# Mutations in a minibinder against sigma-70 region 4

The target was sigma-70 region 4 from Saccharophagus degradans.

Target sequence: MKHDSEQILNEWLVAAAQAGDSAALQRLIARWQPRLLSYSVSQLQDREAAQDVVQEVMLQITKKLMQLQDPAAFPKWAYQILQRRGIDWIRRKQTRRKYEQPMPDDESHVELGGTTTPDHAQNISLQQALHSLEPEAQQIIRLFYMEGFSVQEIGSIIDKPEGTVKSRLFAARNKLKQVLEGGHHD

Starting binder, 63 residues: MSKKEEKEALEEELKLIIALFKAFGGANLPIIRRAFEKYLAFDDDIEANLSDEEIEEKYKKFQ

Co-folded model of the target and the binder:
Amino acid sequence: MKHDSEQILNEWLVAAAQAGDSAALQRLIARWQPRLLSYSVSQLQDREAAQDVVQEVMLQITKKLMQLQDPAAFPKWAYQILQRRGIDWIRRKQTRRKYEQPMPDDESHVELGGTTTPDHAQNISLQQALHSLEPEAQQIIRLFYMEGFSVQEIGSIIDKPEGTVKSRLFAARNKLKQVLEGGHHD
Amino acid sequence: MSKKEEKEALEEELKLIIALFKAFGGANLPIIRRAFEKYLAFDDDIEANLSDEEIEEKYKKFQ
């Protein structure tokens, strides 16, 4: 079975950073910060909050990197930290909302009056379908397709049974496939 | 499931993966590679062994 060259490089950077190589640490941060930010923006639906959470997570990773026993576990470990911080932020936001009424969860129905190009309209429809998925389903799609985590690893990251991850991934896939095929019918 | 239906399912998964990476603005070559290799090798029942350059070339052509 072939090893992923991206995984091998990541393991080397982790081990070198643990050994005190500051350039390796900087490369590790540069490698992971944008990926964690993309996930956090989707999770929190608030770009400024996502930037703050990811900054806190990167500091925690830097401080705790020496505690990581297996460099190969770094990606899962980093996402576990991010997941906990994101959930904590969501809970704190819900507590603060006692001073404000909850906003209605009403999606804008903006329809263009004219024709758009089919490729542009299809890309917008898929992005809208992705954002309309329940938050956990969005997280599973990102972890599975963008990061390449197994169903078992995703379950460990989001603290859900493997069977739950499998079923939600299956449902999310089917919904997205309908959008891709539905562009040809009516 | 028939062999025709299996090949069609592999093609649908490949299209979904490509569409997701266009929508997210990035690519995960290992997942795209596995999807292409399964699709291309299906009729020969032989696992394809493509280089990174070959995957990039086929990805461009599939669009």

All structures and binding effects described here were predicted by computation, and none was measured experimentally.

## Binder helix 1 and peripheral positions

The first candidate was E8K+A23I, both in helix 1 of the starting binder, which had no reliable docking position from which to assign contacts. The predicted verdict was an improved binder, and it became the current lead. Ile23 packed against target Leu126 and Gln127, while Lys8 formed no lasting contact. The larger hydrophobic side chain may have anchored the helix, although the two mutations were not separated.

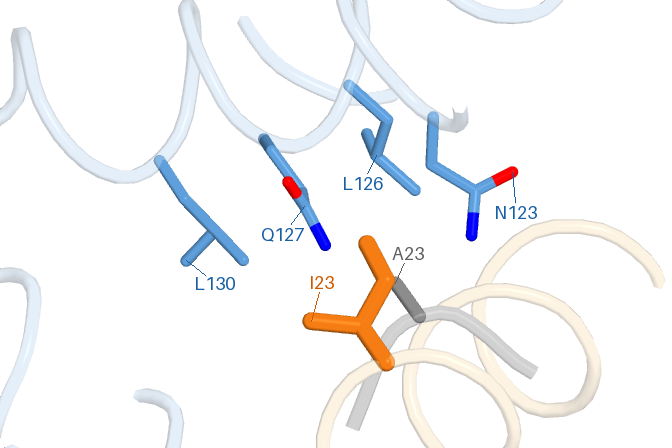
A23I near target Asn123, Leu126, Gln127 and Leu130, with the old side chain gray, the new one orange and target residues blue. Dashes in these pictures mark polar contacts in a single prediction; the text counts only contacts that most of the models share.

In A19K+E37D+F62Y, binder Ala19 had rested on target Leu180, whereas Glu37 (helix 2) and Phe62 (helix 3) had no consistent partners. Modelling indicated severely impaired binding, without a credible placement on the target. A long, charged lysine plausibly suited the leucine surface poorly, but the other mutations could have contributed.

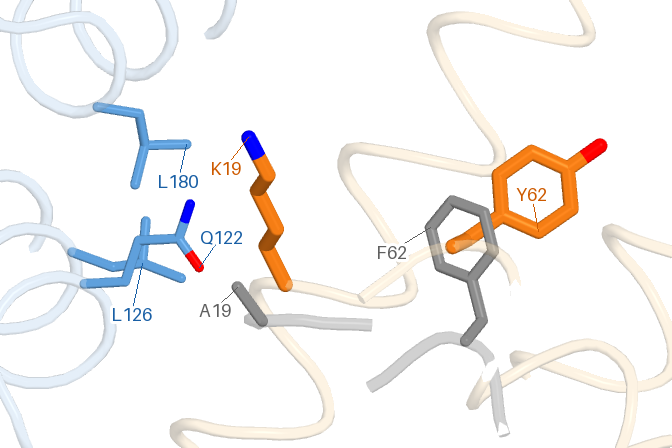
A19K and F62Y, shown with target Gln122, Leu126 and Leu180.

K15Y+E47D replaced binder Lys15, which grazed target Leu180, and Glu47, a loop residue without a stable contact. Predicted binding was impaired relative to the current lead. The complex was too uncertain for the contacts to explain why.

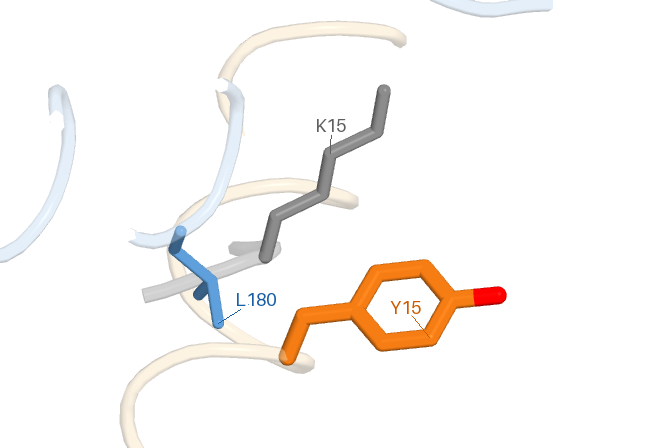
K15Y beside target Leu180.

E37D+K58L altered positions in binder helices 2 and 3, neither of which engaged the target consistently. The computed association was about as strong as in the current lead, which was retained. The new residues also lacked partners, probably explaining the tolerance, although binder Glu13 stopped packing against target Lys177.

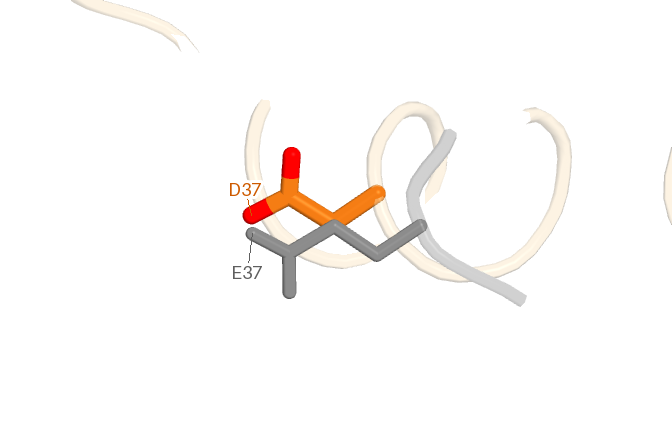
E37D, with no target residue near enough to be drawn.

F42Y+F62Y added hydroxyl groups to phenylalanines in binder helices 2 and 3, both then without regular target contacts. The candidate was predicted to be a poorer binder. It had no dependable docking position, and the contacts offered no explanation.

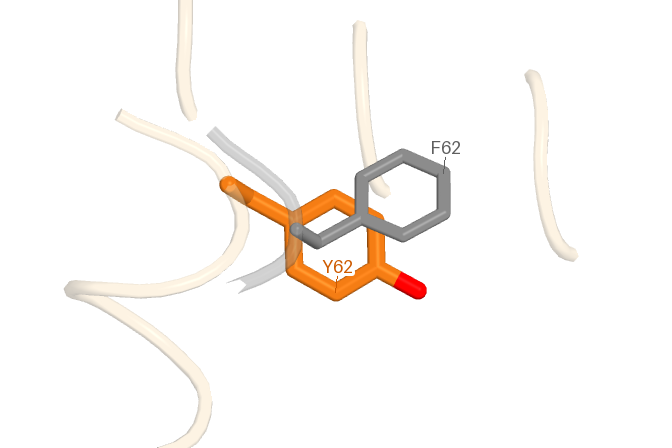
F62Y, with no target residue within drawing range.

## Binder helix 1 and the target surface around Tyr145 and Leu180

E13Y+K15F removed binder Lys15, at the edge of target Leu180, and Glu13. This glutamate had hydrogen-bonded to target Tyr145, formed salt bridges with Arg173 and Lys177, and packed against the latter. The model returned greatly impaired binding and no well-defined complex. Tyrosine lacks the negative charge that complemented this basic patch, a likely cause of the decline.

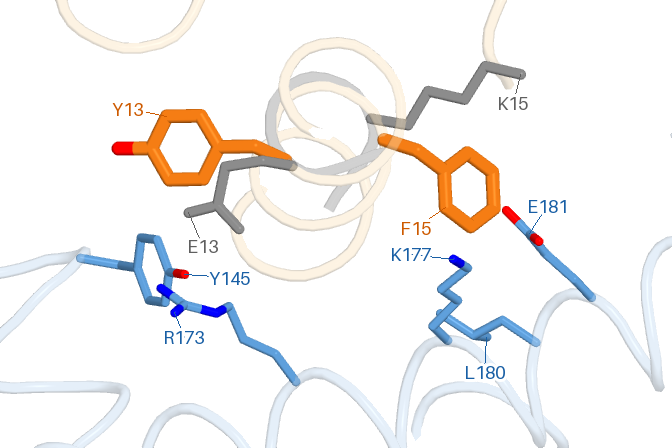
E13Y and K15F with target Tyr145, Arg173, Lys177, Leu180 and Glu181.

E13Y+L20F paired the same glutamate replacement with a change to binder Leu20, which lay against target Ile141 and Tyr145. In terms of predicted binding, the candidate was far worse than the current lead and could not be placed reliably. The shared mutation again implicated the lost carboxylate, though a rigid phenyl ring might also have crowded the leucine's site.

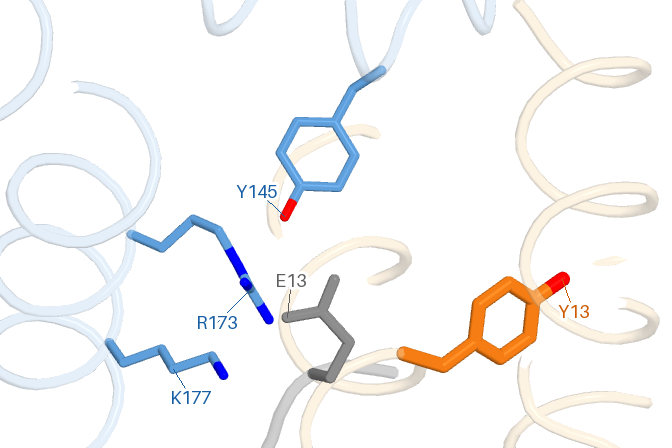
E13Y laid onto the earlier design's pose, with target Tyr145, Arg173 and Lys177.

E6Q+K15Y+K38T changed binder Lys15, with its marginal contact to target Leu180, along with the unengaged Glu6 (helix 1) and Lys38 (helix 2). The modelled association was stronger, and this candidate became the current lead. Tyr15 packed on target Leu180, Thr38 packed on Phe144 and Gly148 and hydrogen-bonded to the Gly148 backbone, and Gln6 remained free.

The binder also shifted, bringing its Leu20, Tyr39 and Phe42 against target Leu126, Arg173 and Phe144, respectively. Binder Glu12 moved away from the like-charged target Glu181, while Glu13 lost its packing on target Lys177 and Asn28 its hydrogen bond to the target Met146 backbone. Better seating of both helices probably helped. Since K15Y had fared worse alongside E47D, the tyrosine could not be credited alone.

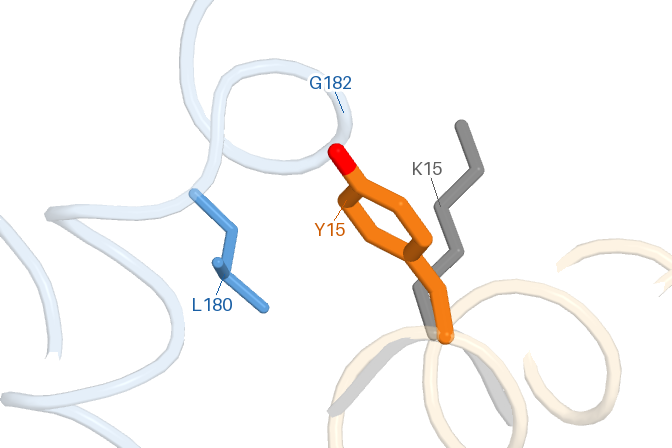
K15Y with target Leu180 and Gly182.

F21Y+I23N made two hydrophobic residues of helix 1 more polar. Binder Phe21 had contacted target Tyr145 and Met146, and Ile23 had contacted Leu126 and Gln127. The prediction was a much poorer binder with no trustworthy bound arrangement. Burying polar groups without hydrogen-bond partners is costly, which could have applied at either position.

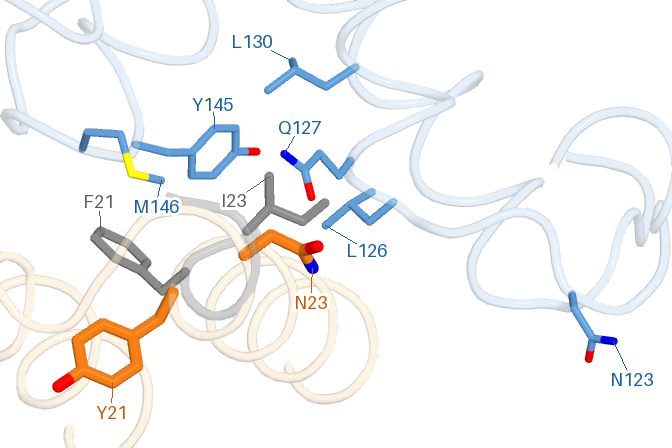
I23N and F21Y with target Asn123, Leu126, Gln127, Leu130, Tyr145 and Met146.

## Both binder helices and the target segment from Phe144 to Gly148

R34G+Y39F modified helix 2. Binder Arg34 had hydrogen-bonded to the backbone of target Met146, despite lying near the like-charged target Arg35, and Tyr39 had packed against target Arg173. Modelling showed a large loss of binding. Neither replacement kept a stable contact, and the binder moved, returning its Glu12 to the vicinity of target Glu181. Glycine cannot replace the side-chain hydrogen bond and tends to destabilize helices, while the missing tyrosine hydroxyl may also have mattered.

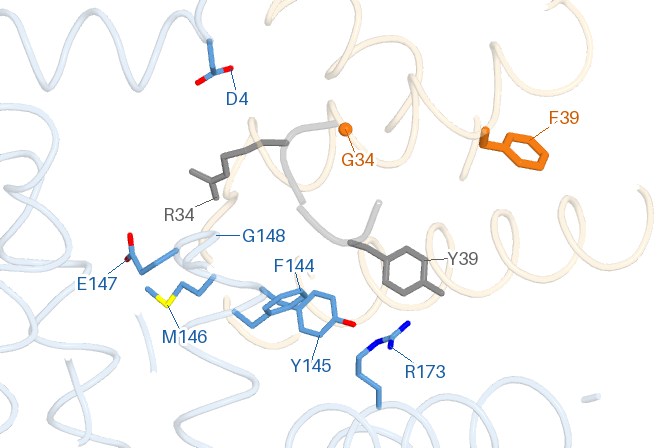
R34G and Y39F with target Phe144, Tyr145, Met146, Glu147, Gly148 and Arg173.

E13D+Y39F shortened binder Glu13, which packed on and hydrogen-bonded to target Tyr145 and paired with Arg173 and Lys177. It also removed the hydroxyl of binder Tyr39, beside target Arg173. Binding was predicted to be strongly impaired, and the docking became uncertain. Aspartate retained the charge but may have lacked the reach. Y39F, common to this candidate and the preceding one, was also a possible cause.

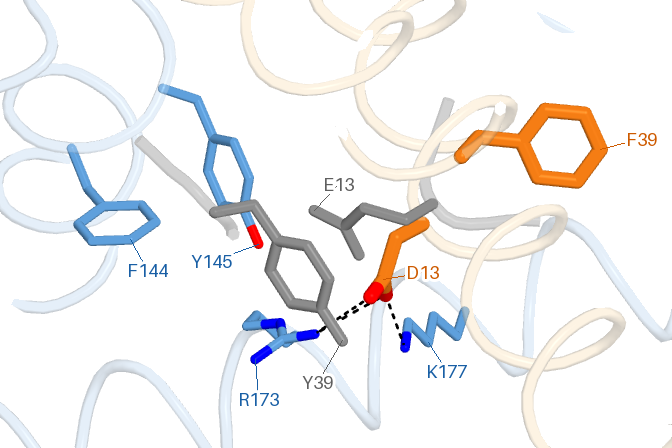
E13D and Y39F with target Phe144, Tyr145, Arg173 and Lys177.

F21Y+I23V changed binder Phe21, against target Tyr145 and Met146, and Ile23, against Leu126 and Gln127. The computed association was much weaker than in the current lead. Val23 preserved the isoleucine's partners, but Tyr21 only brushed Met146. As the binder shifted, its Tyr15 and Thr38 lost their packing, its Ile31 met target Tyr145, and its Glu12 approached target Glu181. This pattern suggested that the added hydroxyl disturbed the fit, although the smaller valine could have contributed.

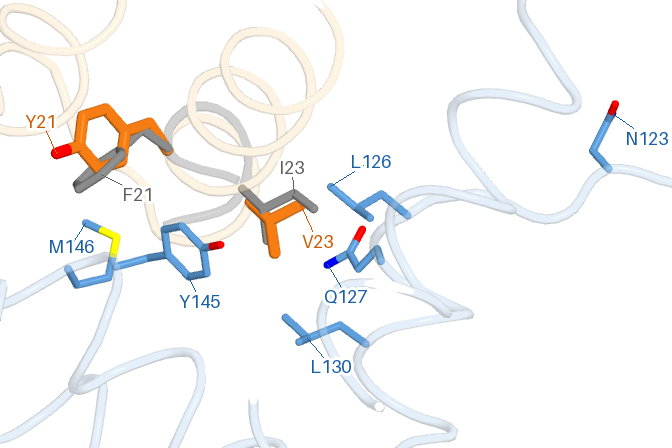
I23V and F21Y with target Asn123, Leu126, Gln127, Leu130, Tyr145 and Met146.

I23A+T38K restored two starting residues. Binder Ile23 had packed on target Leu126 and Gln127, and Thr38 had sat against Phe144 and Gly148, bonding to the glycine backbone. The predicted verdict was a severely impaired binder that lacked a convincing docking position. Alanine probably covered too little surface, and lysine may have been too long for the threonine's site, but their effects could not be separated.

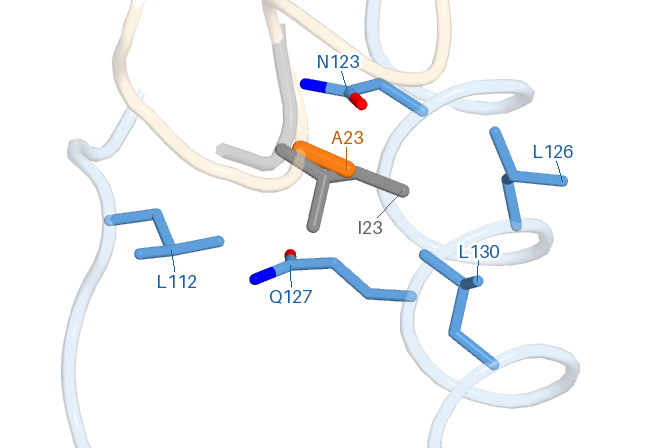
I23A with target Leu112, Asn123, Leu126, Gln127 and Leu130.

## The target surfaces around Lys166 and Leu126

F42Y+N49T replaced binder Phe42, by now packed against target Phe144, Val151, Lys166 and Leu169, and Asn49, a loop residue with no consistent partner. The model indicated greatly improved binding, making this the current lead. Tyr42 kept the same neighbors, Thr49 stayed unengaged, and binder Asp44 gained a salt bridge to target Lys166. Binder Glu13 lost its salt bridge to target Lys177, and binder Leu16 and Leu20 lost contact with target Leu176 and Ile141, respectively.

Tyrosine may have suited a hydrophobic site with a charged rim, although the contacts did not fully explain the gain and N49T was never tested alone. F42Y had earlier fared worse alongside F62Y, in a lead where position 42 was not yet engaged, so any benefit appeared to depend on context.

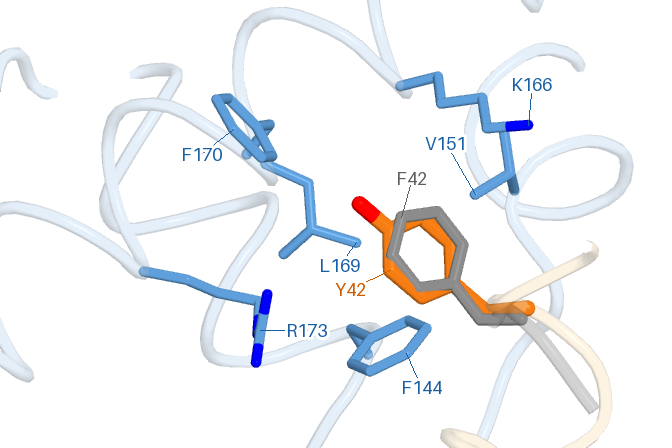
F42Y with target Phe144, Val151, Lys166, Leu169, Phe170 and Arg173.

A19K+E37D revisited binder Ala19, still against target Leu180, and the unpartnered Glu37. Predicted binding was far poorer than in the current lead. Lys19 instead hydrogen-bonded to target Asn123 and packed on Leu126. The binder shifted, its Ile23 reaching target Leu130 and its Asp44 losing the salt bridge to target Lys166. Asp37 made no lasting contact and had been tolerated alongside K58L, so the likelier cause was a lysine too large for the alanine's space.

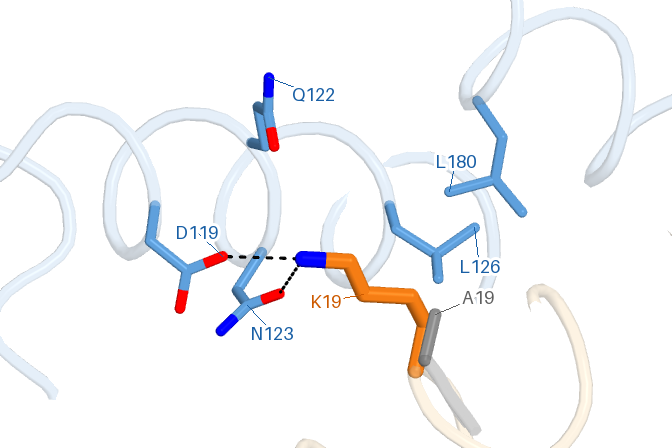
A19K with target Asp119, Gln122, Asn123, Leu126 and Leu180.

A35G+Y42S trimmed two side chains in helix 2. Binder Ala35 had lightly touched target Tyr145, and Tyr42 had occupied the site formed by Phe144, Val151, Lys166 and Leu169. The modelled association was far weaker. Gly35 still grazed Tyr145, but Ser42 reached only Phe144, and binder Asp44 lost its salt bridge. Binder Leu16 and Leu20 regained target Leu176 and Ile141, evidently without compensating. Loss of the aromatic ring was the likely cause, perhaps compounded by a more flexible helix.

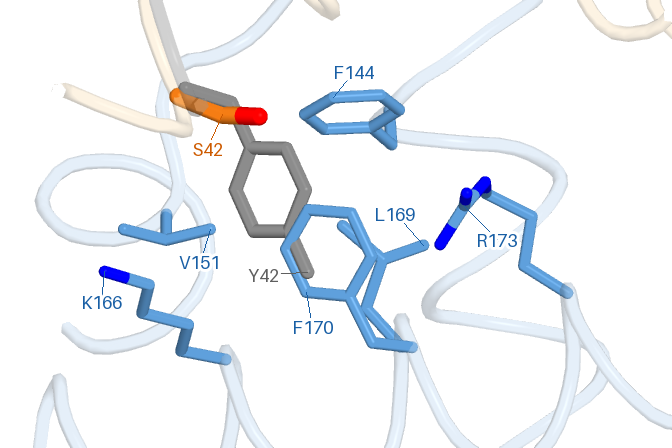
Y42S with target Phe144, Val151, Lys166, Leu169, Phe170 and Arg173.

## Side-chain preferences across the interface

The best design overall carried E6Q+E8K+K15Y+A23I+K38T+F42Y+N49T. It had a confidently modelled interface and was predicted to bind far better than the starting binder.

Final sequence: MSKKEQKKALEEELYLIIALFKIFGGANLPIIRRAFETYLAYDDDIEATLSDEEIEEKYKKFQ

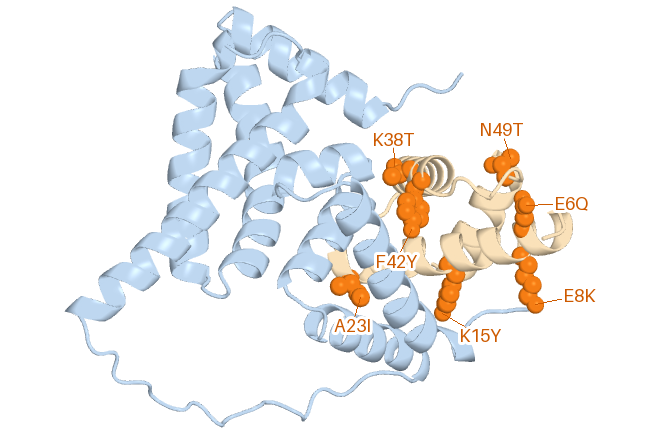
The final complex, with the target pale blue, the binder pale orange and side chains differing from the start shown as orange spheres.

The predictions favored a largely hydrophobic face on binder helix 1. Tyr15, Leu16 and a small Ala19 surrounded target Leu180, Leu20 and Ile23 covered Leu126, and Ile17, Phe21 and Phe24 lay along the patch of Arg142, Tyr145 and Met146. Binder position 13 appeared to need the charge and length of glutamate to engage both target Tyr145 and Arg173.

On binder helix 2, the predictions favored Arg34 to bond with the target Met146 backbone, a compact Thr38 against Phe144 and Gly148, and Tyr39 beside Arg173. They also favored an aromatic residue at position 42, best represented by tyrosine, between target Phe144, Val151, Lys166 and Leu169, with the acidic loop residue Asp44 pairing with Lys166.

Because mutations were always combined, these individual preferences remained inferences. The predictions argued against lysine at binder positions 19 and 38, tyrosine at 13 and 21, smaller or polar residues at 23, phenylalanine at 39 and glycine in helix 2. They likewise disfavored shortening Glu13 or removing the ring at position 42.